# Minibinder design against 3-dehydroquinate dehydratase

The target was 3-dehydroquinate dehydratase from Alphaproteobacteria, an enzyme of the shikimate pathway, and the binder was a 79-residue miniprotein. Nothing here was measured in an experiment: structures and binding effects alike are computational predictions.

Target sequence: MLGKREPQMYGSTTLQEIETDCRYFAQDNGFELTFYQSNNECMIIEWIQNADGVADGIIINPAAFTHTSIAILDALKTVRCPIVEIHISNPYQRERFRHISYVSQVATGTICGFGAYGYILALSSMLNLLK

Starting binder: GRRLLGDDATVIWVFPRDSPQFRVFRAARRALESGDPEAIREAERRLEEAFPDPEMRRRDPRAYRLFTDMIAAARRRAR

Folding the sequences together gives this model.
């Protein structure tokens, strides 16, 4: 929706580049991660549910589901690990309907508006949470 | 490749080093990706190490099911 039609906002950084940067950050800090992406709500729910008892933390950029998906919220309620929510853009500068996040109800914290670097900020925050 | 960054949600699992659960996940993923019988046997060993008794399985039933499903899928790929 939003970012796809505004190439300059996302044009210099692909999701593959973001994943690569995350993996280098993890390697440099001595931890592991698994990076999933989809626009399919059912897949996102499955990955959240499957994290319970497996992952020590979840970082989620819920994209447009942020504002619409009670199902993702409910899935996140079933996991026992900390959750950090991220957004590439700042939703509070956009349409009013984007100012509400279901995910933030269960997230330990939210990072928004720092572009792709928000993923690194979220990883750093997660490492601090998992000390 | 090119991406549709704003359309897709991302979910990242973060792991501590060398947890038993992470060791099973990594071995099972390697087995699933390769279909290699040795990788499958390694994943099975790691599963038994992480879940040696029913109480451990009851504490993390989703994890246990995920790992057994991954190993089963790896066996199907091997054949």
């Amino acid at each position: 929706m939003l970012g796809k039609r505004e190439p300059q906002m996302y044009g210099s950084t692909t999701l593959q580049e973001i994943e690569t940067d995350c993996r280098y950050f993890a390697q440099d800090n001595g931890f592991e991660l698994t990076f999933y992406q989809s626009n399919n709500e059912c897949m996102i729910i499955e990955w959240i549910q499957n994290a319970d008892g497996v992952a020590d933390g979840i970082i989620i950029n819920p994209a447009a589901f942020t504002h619409t998906s009670i199902a993702i919220l409910d899935a996140l309620k079933t996991v026992r690990c900390p959750i950090v929510e991220i957004h590439i853009s700042n939703p509070y500068q956009r349409e009013r309907f984007r100012h509400i996040s279901y995910v933030s109800q269960v997230a330990t914290g939210t990072i928004c508006g720092f572009g792709a670097y928000g993923y690194i900020l979220a990883l750093s925050s997660m490492l601090n949470l998992l000390k | 490749g090119r991406r549709l960054l704003g359309d897709d949600a991302t979910v990242i699992w973060v792991f501590p080093r060398d947890s038993p659960q992470f060791r099973v996940f990594r071995a099972a993923r390697r087995a699933l990706e390769s279909g290699d019988p040795e990788a499958i046997r390694e994943a099975e060993r790691r599963l038994e190490e992480a879940f040696p008794d029913p109480e451990m399985r009851r504490r993390d039933p989703r994890a246990y099911r995920l790992f057994t499903d991954m190993i089963a899928a790896a066996r199907r790929r091997a054949r």

The site centred on two target strands, F31–S38 and D56–N61, and the neighbouring helices. Binder residues A9–P16 formed a strand that hydrogen-bonded to both through its backbone, while binder helices lay against the target near N50 and V54. Each mutant was compared with the parent sequence, meaning the best design up to that point. All changes were in the binder.

## F15H

Introduced into the binder, F15H gave a predicted affinity that was conserved. Histidine kept the strand phenylalanine's contacts with target E32, L33, V54 and A55, and added hydrogen bonds to T34 and the V54 backbone. The cost of partly burying a polar ring may have offset those bonds. The change was not kept.

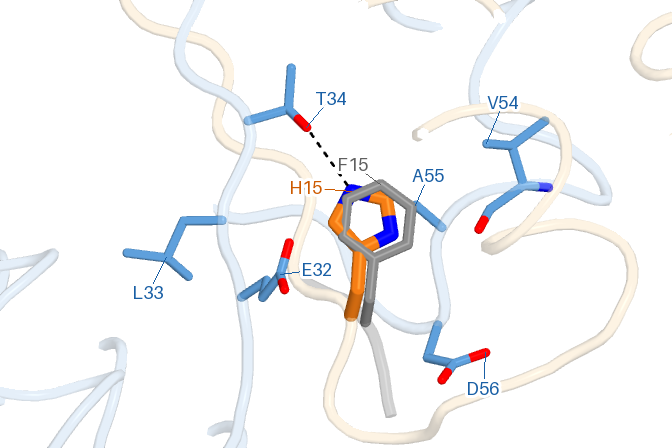
F15H beside target E32, T34 and V54, with the old side chain gray, the new one orange and target residues blue. Only one of the repeated predictions is pictured each time, with dashes for its possible hydrogen bonds; a bond that most other predictions lack is treated as absent in the text.

## T10A

T10A left predicted affinity for the target as it was, and was not adopted. Alanine lost threonine's hydrogen bond to target Y119 and its contact with Q37, but still touched F35 and made the backbone bond to N61. The hydroxyl at this strand position therefore seemed dispensable.

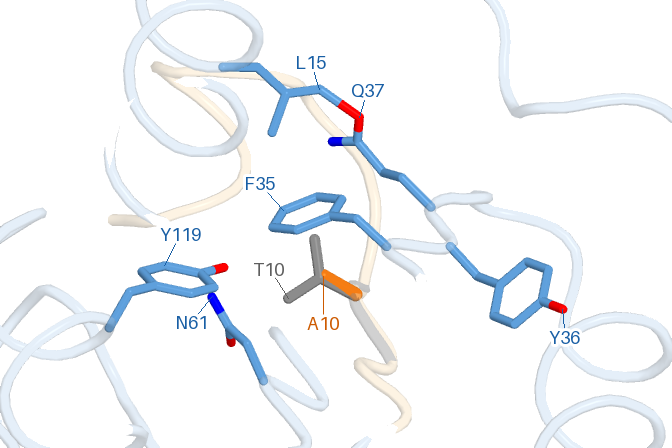
T10A with target F35, Q37, N61 and Y119.

## D60E

For modelled binding to the target, D60E was beneficial. This loop residue kept its salt bridge to target R80 and stopped touching G53. Elsewhere, salt bridges formed from binder R26 to target E32 and from binder R62 to target D52. The longer acid may have reached R80 while letting the helices settle more favorably. This mutant became the parent sequence.

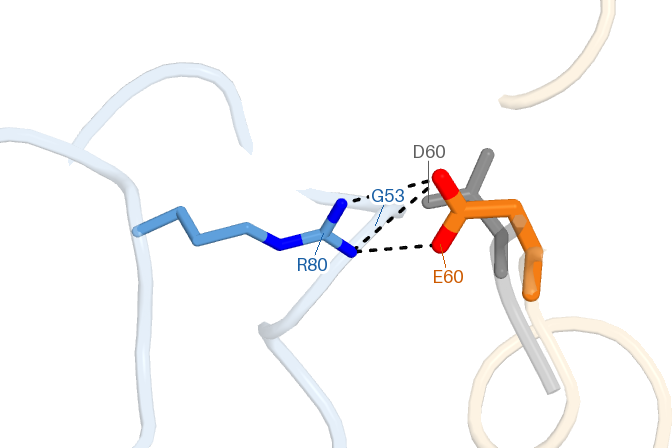
D60E with target G53 and R80.

## I12P

Predicted binding, given I12P, dropped sharply, and no reliable complex emerged. In the middle of the binder strand, isoleucine had nestled among target L33, F35, I59 and Y119 and shared backbone hydrogen bonding with I59. Proline has no amide hydrogen and fits strands poorly, so it probably disrupted the pairing. The parent sequence stood.

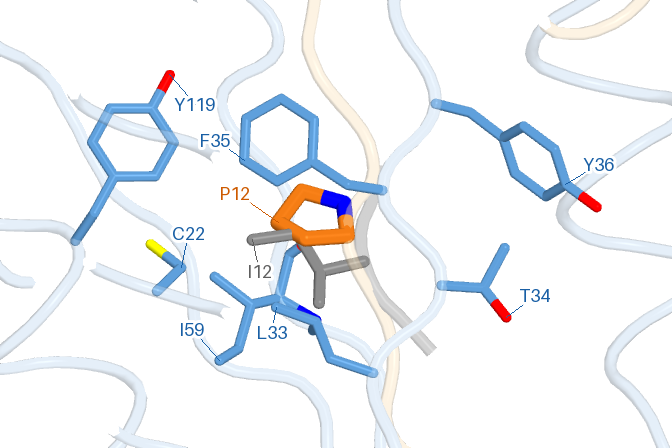
I12P among target L33, F35, I59 and Y119.

## D8E

For D8E, the model expected binding to hold. Both acids touched target S38 from the loop just before the binder strand, and the extra length found no new partner. D8 was retained.

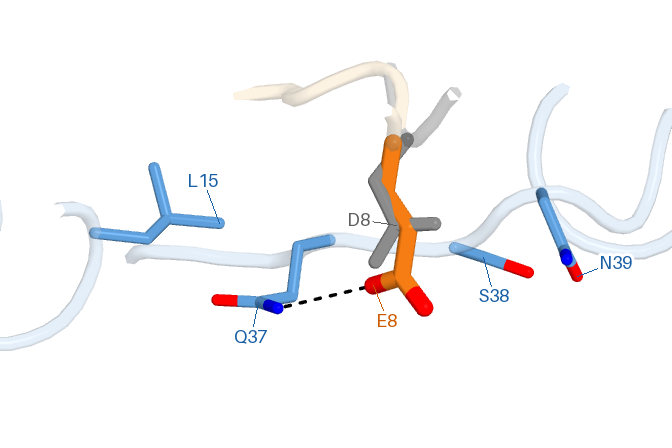
D8E near target Q37, S38 and N39.

## D8Y

The short version for D8Y: likely no change in predicted binding. Tyrosine rested against target N39 as well as S38, but the mutant earned no place over the parent sequence. Position 8 apparently needed neither a negative charge nor a particular size.

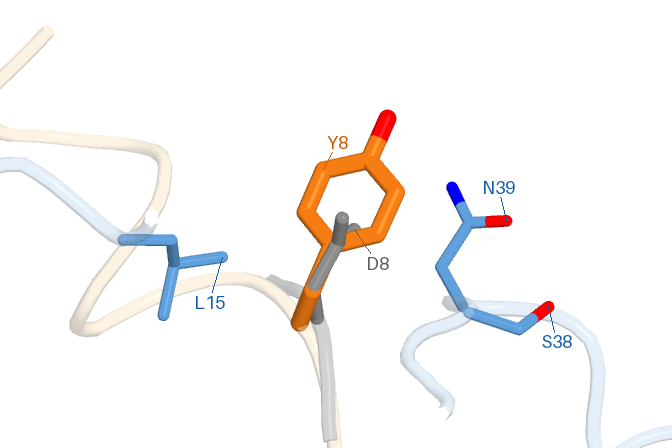
D8Y near target S38 and N39.

## F25I

With F25I, computed affinity was conserved. Phenylalanine had reached from the binder's first helix to target V54, whereas isoleucine only grazed V54 and T34. The ring's contact seemed to contribute little, although new bonds from binder R17 to target Q27 and G30 may have compensated. F25 stayed.

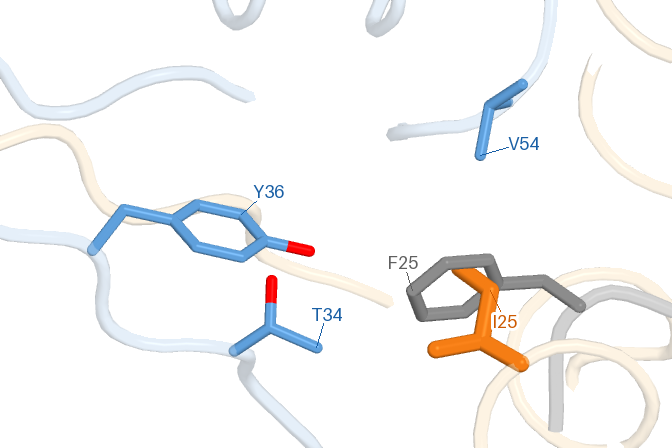
F25I with target T34, Y36 and V54.

## F15H with E60 present

Made on the parent sequence containing E60, F15H weakened predicted affinity and was set aside. Histidine again hydrogen-bonded to target T34, but this time lost contact with V54 and A55, and binder V11 no longer touched target W47. Poorer nonpolar packing could explain why a previously neutral change now carried a cost.

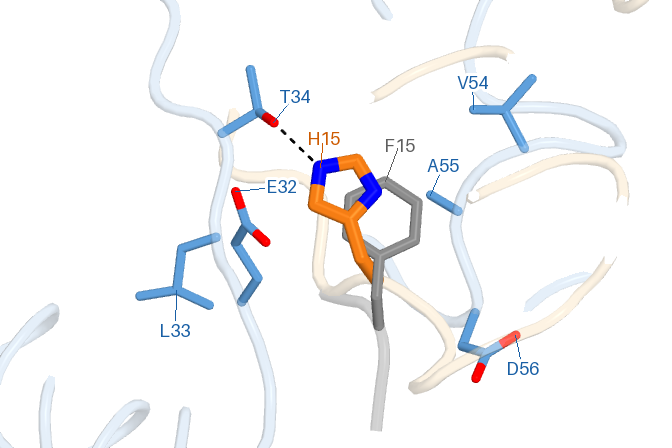
F15H with target E32, T34, V54 and A55.

## I12A

For predicted binding, I12A was harmful, and I12 remained. Alanine preserved the backbone bond to target I59 and still touched F35, but lost the side-chain contacts with L33, I59 and Y119. This suggested that strand pairing alone was not enough, and that the hydrophobic pocket also needed filling.

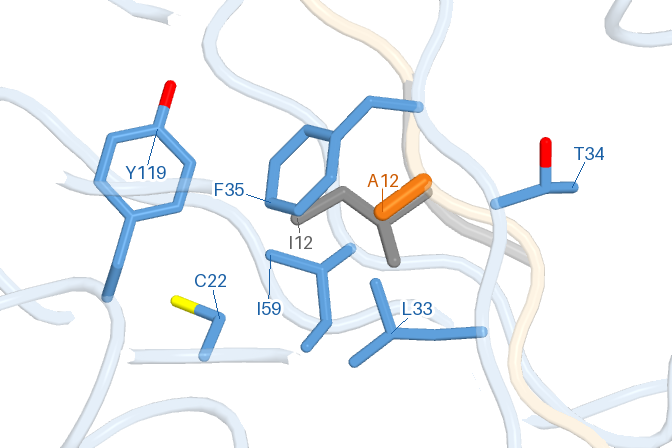
I12A among target L33, F35, I59 and Y119.

## W13L

Modelled binding fell steeply with W13L, which was discarded. From the binder strand, tryptophan had spanned target Y36, W47, N50, A51, V54 and A55 and hydrogen-bonded to the W47 backbone. Leucine kept the strand bond to T34, but its side chain reached only Y36, A51 and A55. It was probably too small for this pocket, and it had no equivalent of the indole NH.

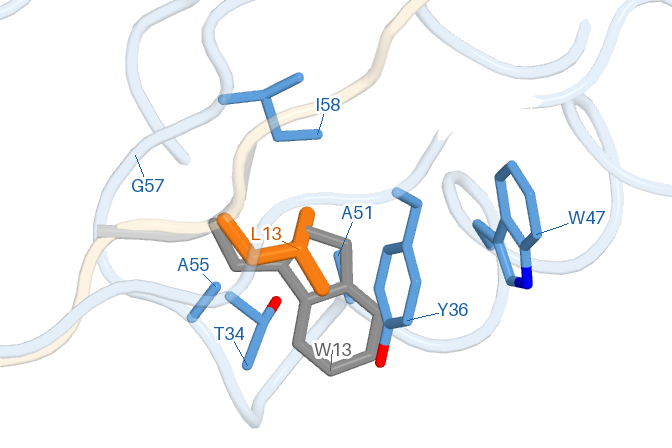
W13L with target Y36, W47, A51 and A55.

## F15T and F67K

For F15T with F67K, the model expected binding to fall a long way. Threonine bonded to the target E32 backbone and touched A55, but gave up L33 and V54. In the binder's last helix, lysine lost phenylalanine's contact with V54 and found no lasting partner. The binder also shifted on the target. Removing both rings from around V54 was a plausible cause, though their shares could not be separated. Neither change was kept.

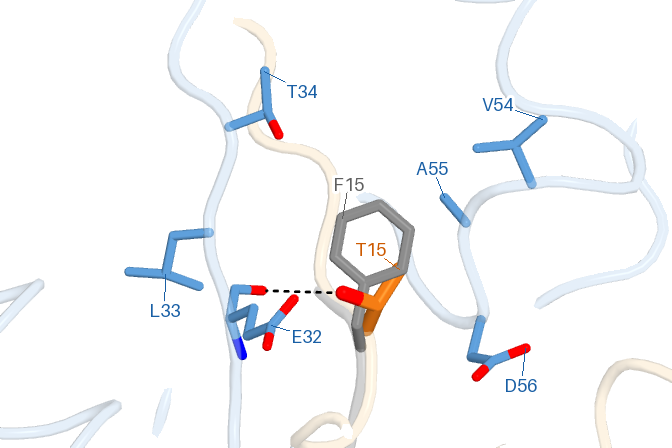
F15T with target E32, L33, V54 and A55.

## F15V and R26G

The short version for F15V with R26G: likely worse binding. Valine still touched target E32 and A55, but not L33 or V54. Glycine removed the salt bridge to target E32 and may have loosened the binder's first helix. Either change could have been responsible, and both were dropped.

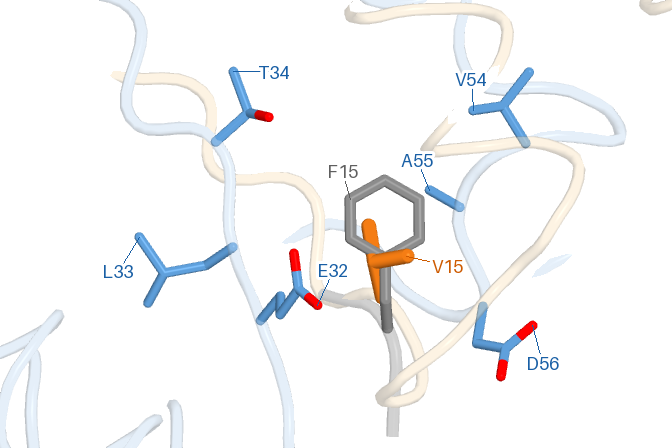
F15V with target E32, L33, V54 and A55.

## R2V and L66Y

Introduced together, R2V and L66Y compromised predicted affinity. Valine, in the binder's opening loop, removed a positive charge near target R98 and made no persistent contact. Tyrosine, in the last helix, touched target N50 as leucine had. Relieving charge repulsion would normally help, so these contacts did not explain the result. The parent sequence was unchanged.

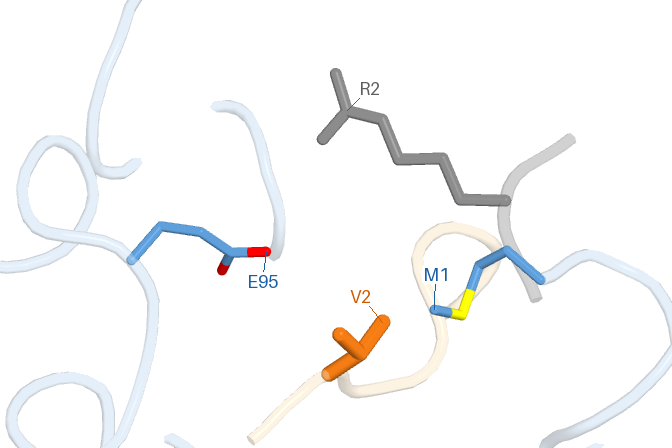
R2V near target M1 and E95, with the old binder laid onto the new pose.

## F15H and P16R

F15H with P16R improved predicted affinity for the target. Histidine hydrogen-bonded to target T34 and touched E32, L33 and A55. At the strand's end, proline had touched target D56, L127 and L130. Arginine lay against F31, D56 and L130, and formed hydrogen bonds from its backbone to D56 and to the backbone of L130.

Because F15H alone had hurt this same parent sequence, the gain probably came from arginine, by itself or in concert with histidine. Replacing proline frees a backbone NH, which may have helped secure the strand's end. Both changes entered the parent sequence.

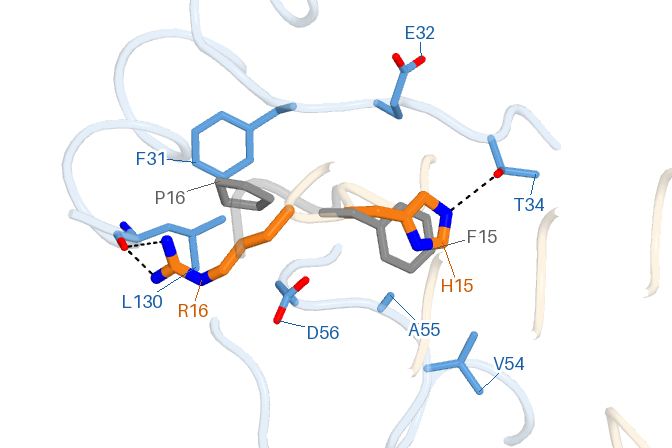
F15H and P16R with target F31, E32, T34, D56 and L130.

## R3Y and H15M

For computed binding, R3Y with H15M was inconsequential, and neither was carried forward. The loop arginine had made no lasting target contact, while tyrosine bonded through its backbone to target Q37. Methionine traded histidine's T34 hydrogen bond and E32 and L33 packing for contact with V54. Histidine thus seemed replaceable, unless the changes offset each other.

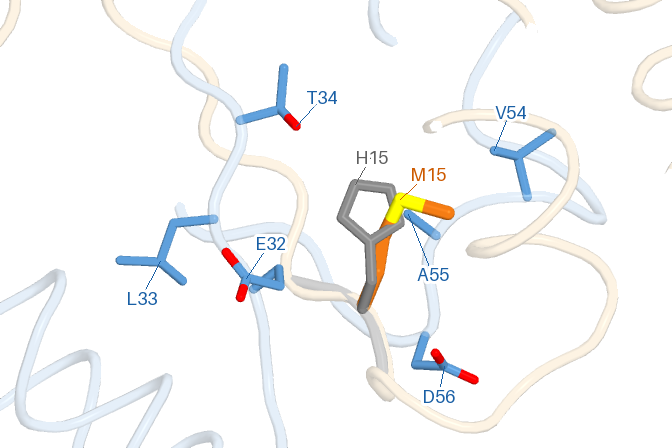
H15M with target E32, T34, V54 and A55.

## W13F and R16P

Predicted binding, given W13F and R16P, dropped heavily, and no trustworthy pose was found. Phenylalanine offered a smaller ring to the pocket at target Y36 and W47, with no NH for the W47 backbone. Proline removed the arginine that had bonded to target D56 and L130. The earlier mutant with E60, H15 and P16 had still formed a complex, so losing tryptophan probably caused the lost pose. Both changes were rejected.

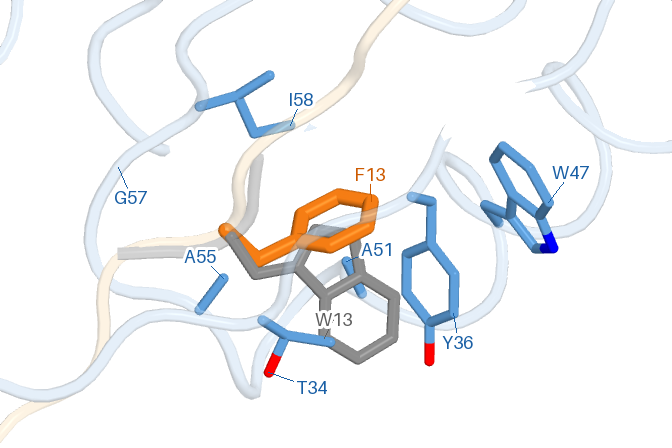
W13F with target Y36, W47, A51 and A55.

## The resulting design

The best design combined F15H, P16R and D60E. It was predicted to bind far better than the starting binder, with a confidently modelled interface.

Final binder: GRRLLGDDATVIWVHRRDSPQFRVFRAARRALESGDPEAIREAERRLEEAFPDPEMRRREPRAYRLFTDMIAAARRRAR

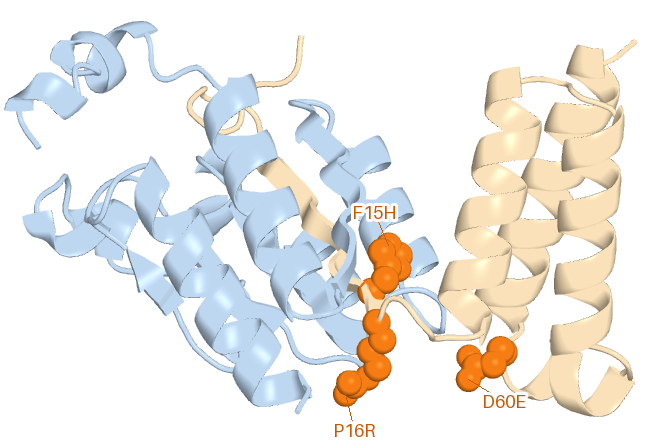
The final complex, with the target pale blue, the binder pale orange and side chains that differ from the start as orange spheres.

## What the predictions favored

The predictions favored a binder strand paired with both target strands and anchored by two side chains. Position 12 needed a bulky hydrophobic residue, here isoleucine, for target L33, F35, I59 and Y119. Position 13 needed tryptophan to fill the pocket at target Y36 and W47 and bond to its backbone.

Around that core, the model preferred glutamate at binder position 60, facing target R80, and arginine at 16, beside target D56 and L130, though the latter was only tested alongside other changes. Position 15 accommodated phenylalanine, histidine or methionine depending on context, while positions 8, 10 and 25 tolerated the substitutions tried.

The predictions argued against proline in mid-strand and against shrinking either anchor. Less certainly, since the evidence came from double mutants, they also disfavored small branched residues at 15, stripping aromatic cover from target V54, and glycine in place of binder R26.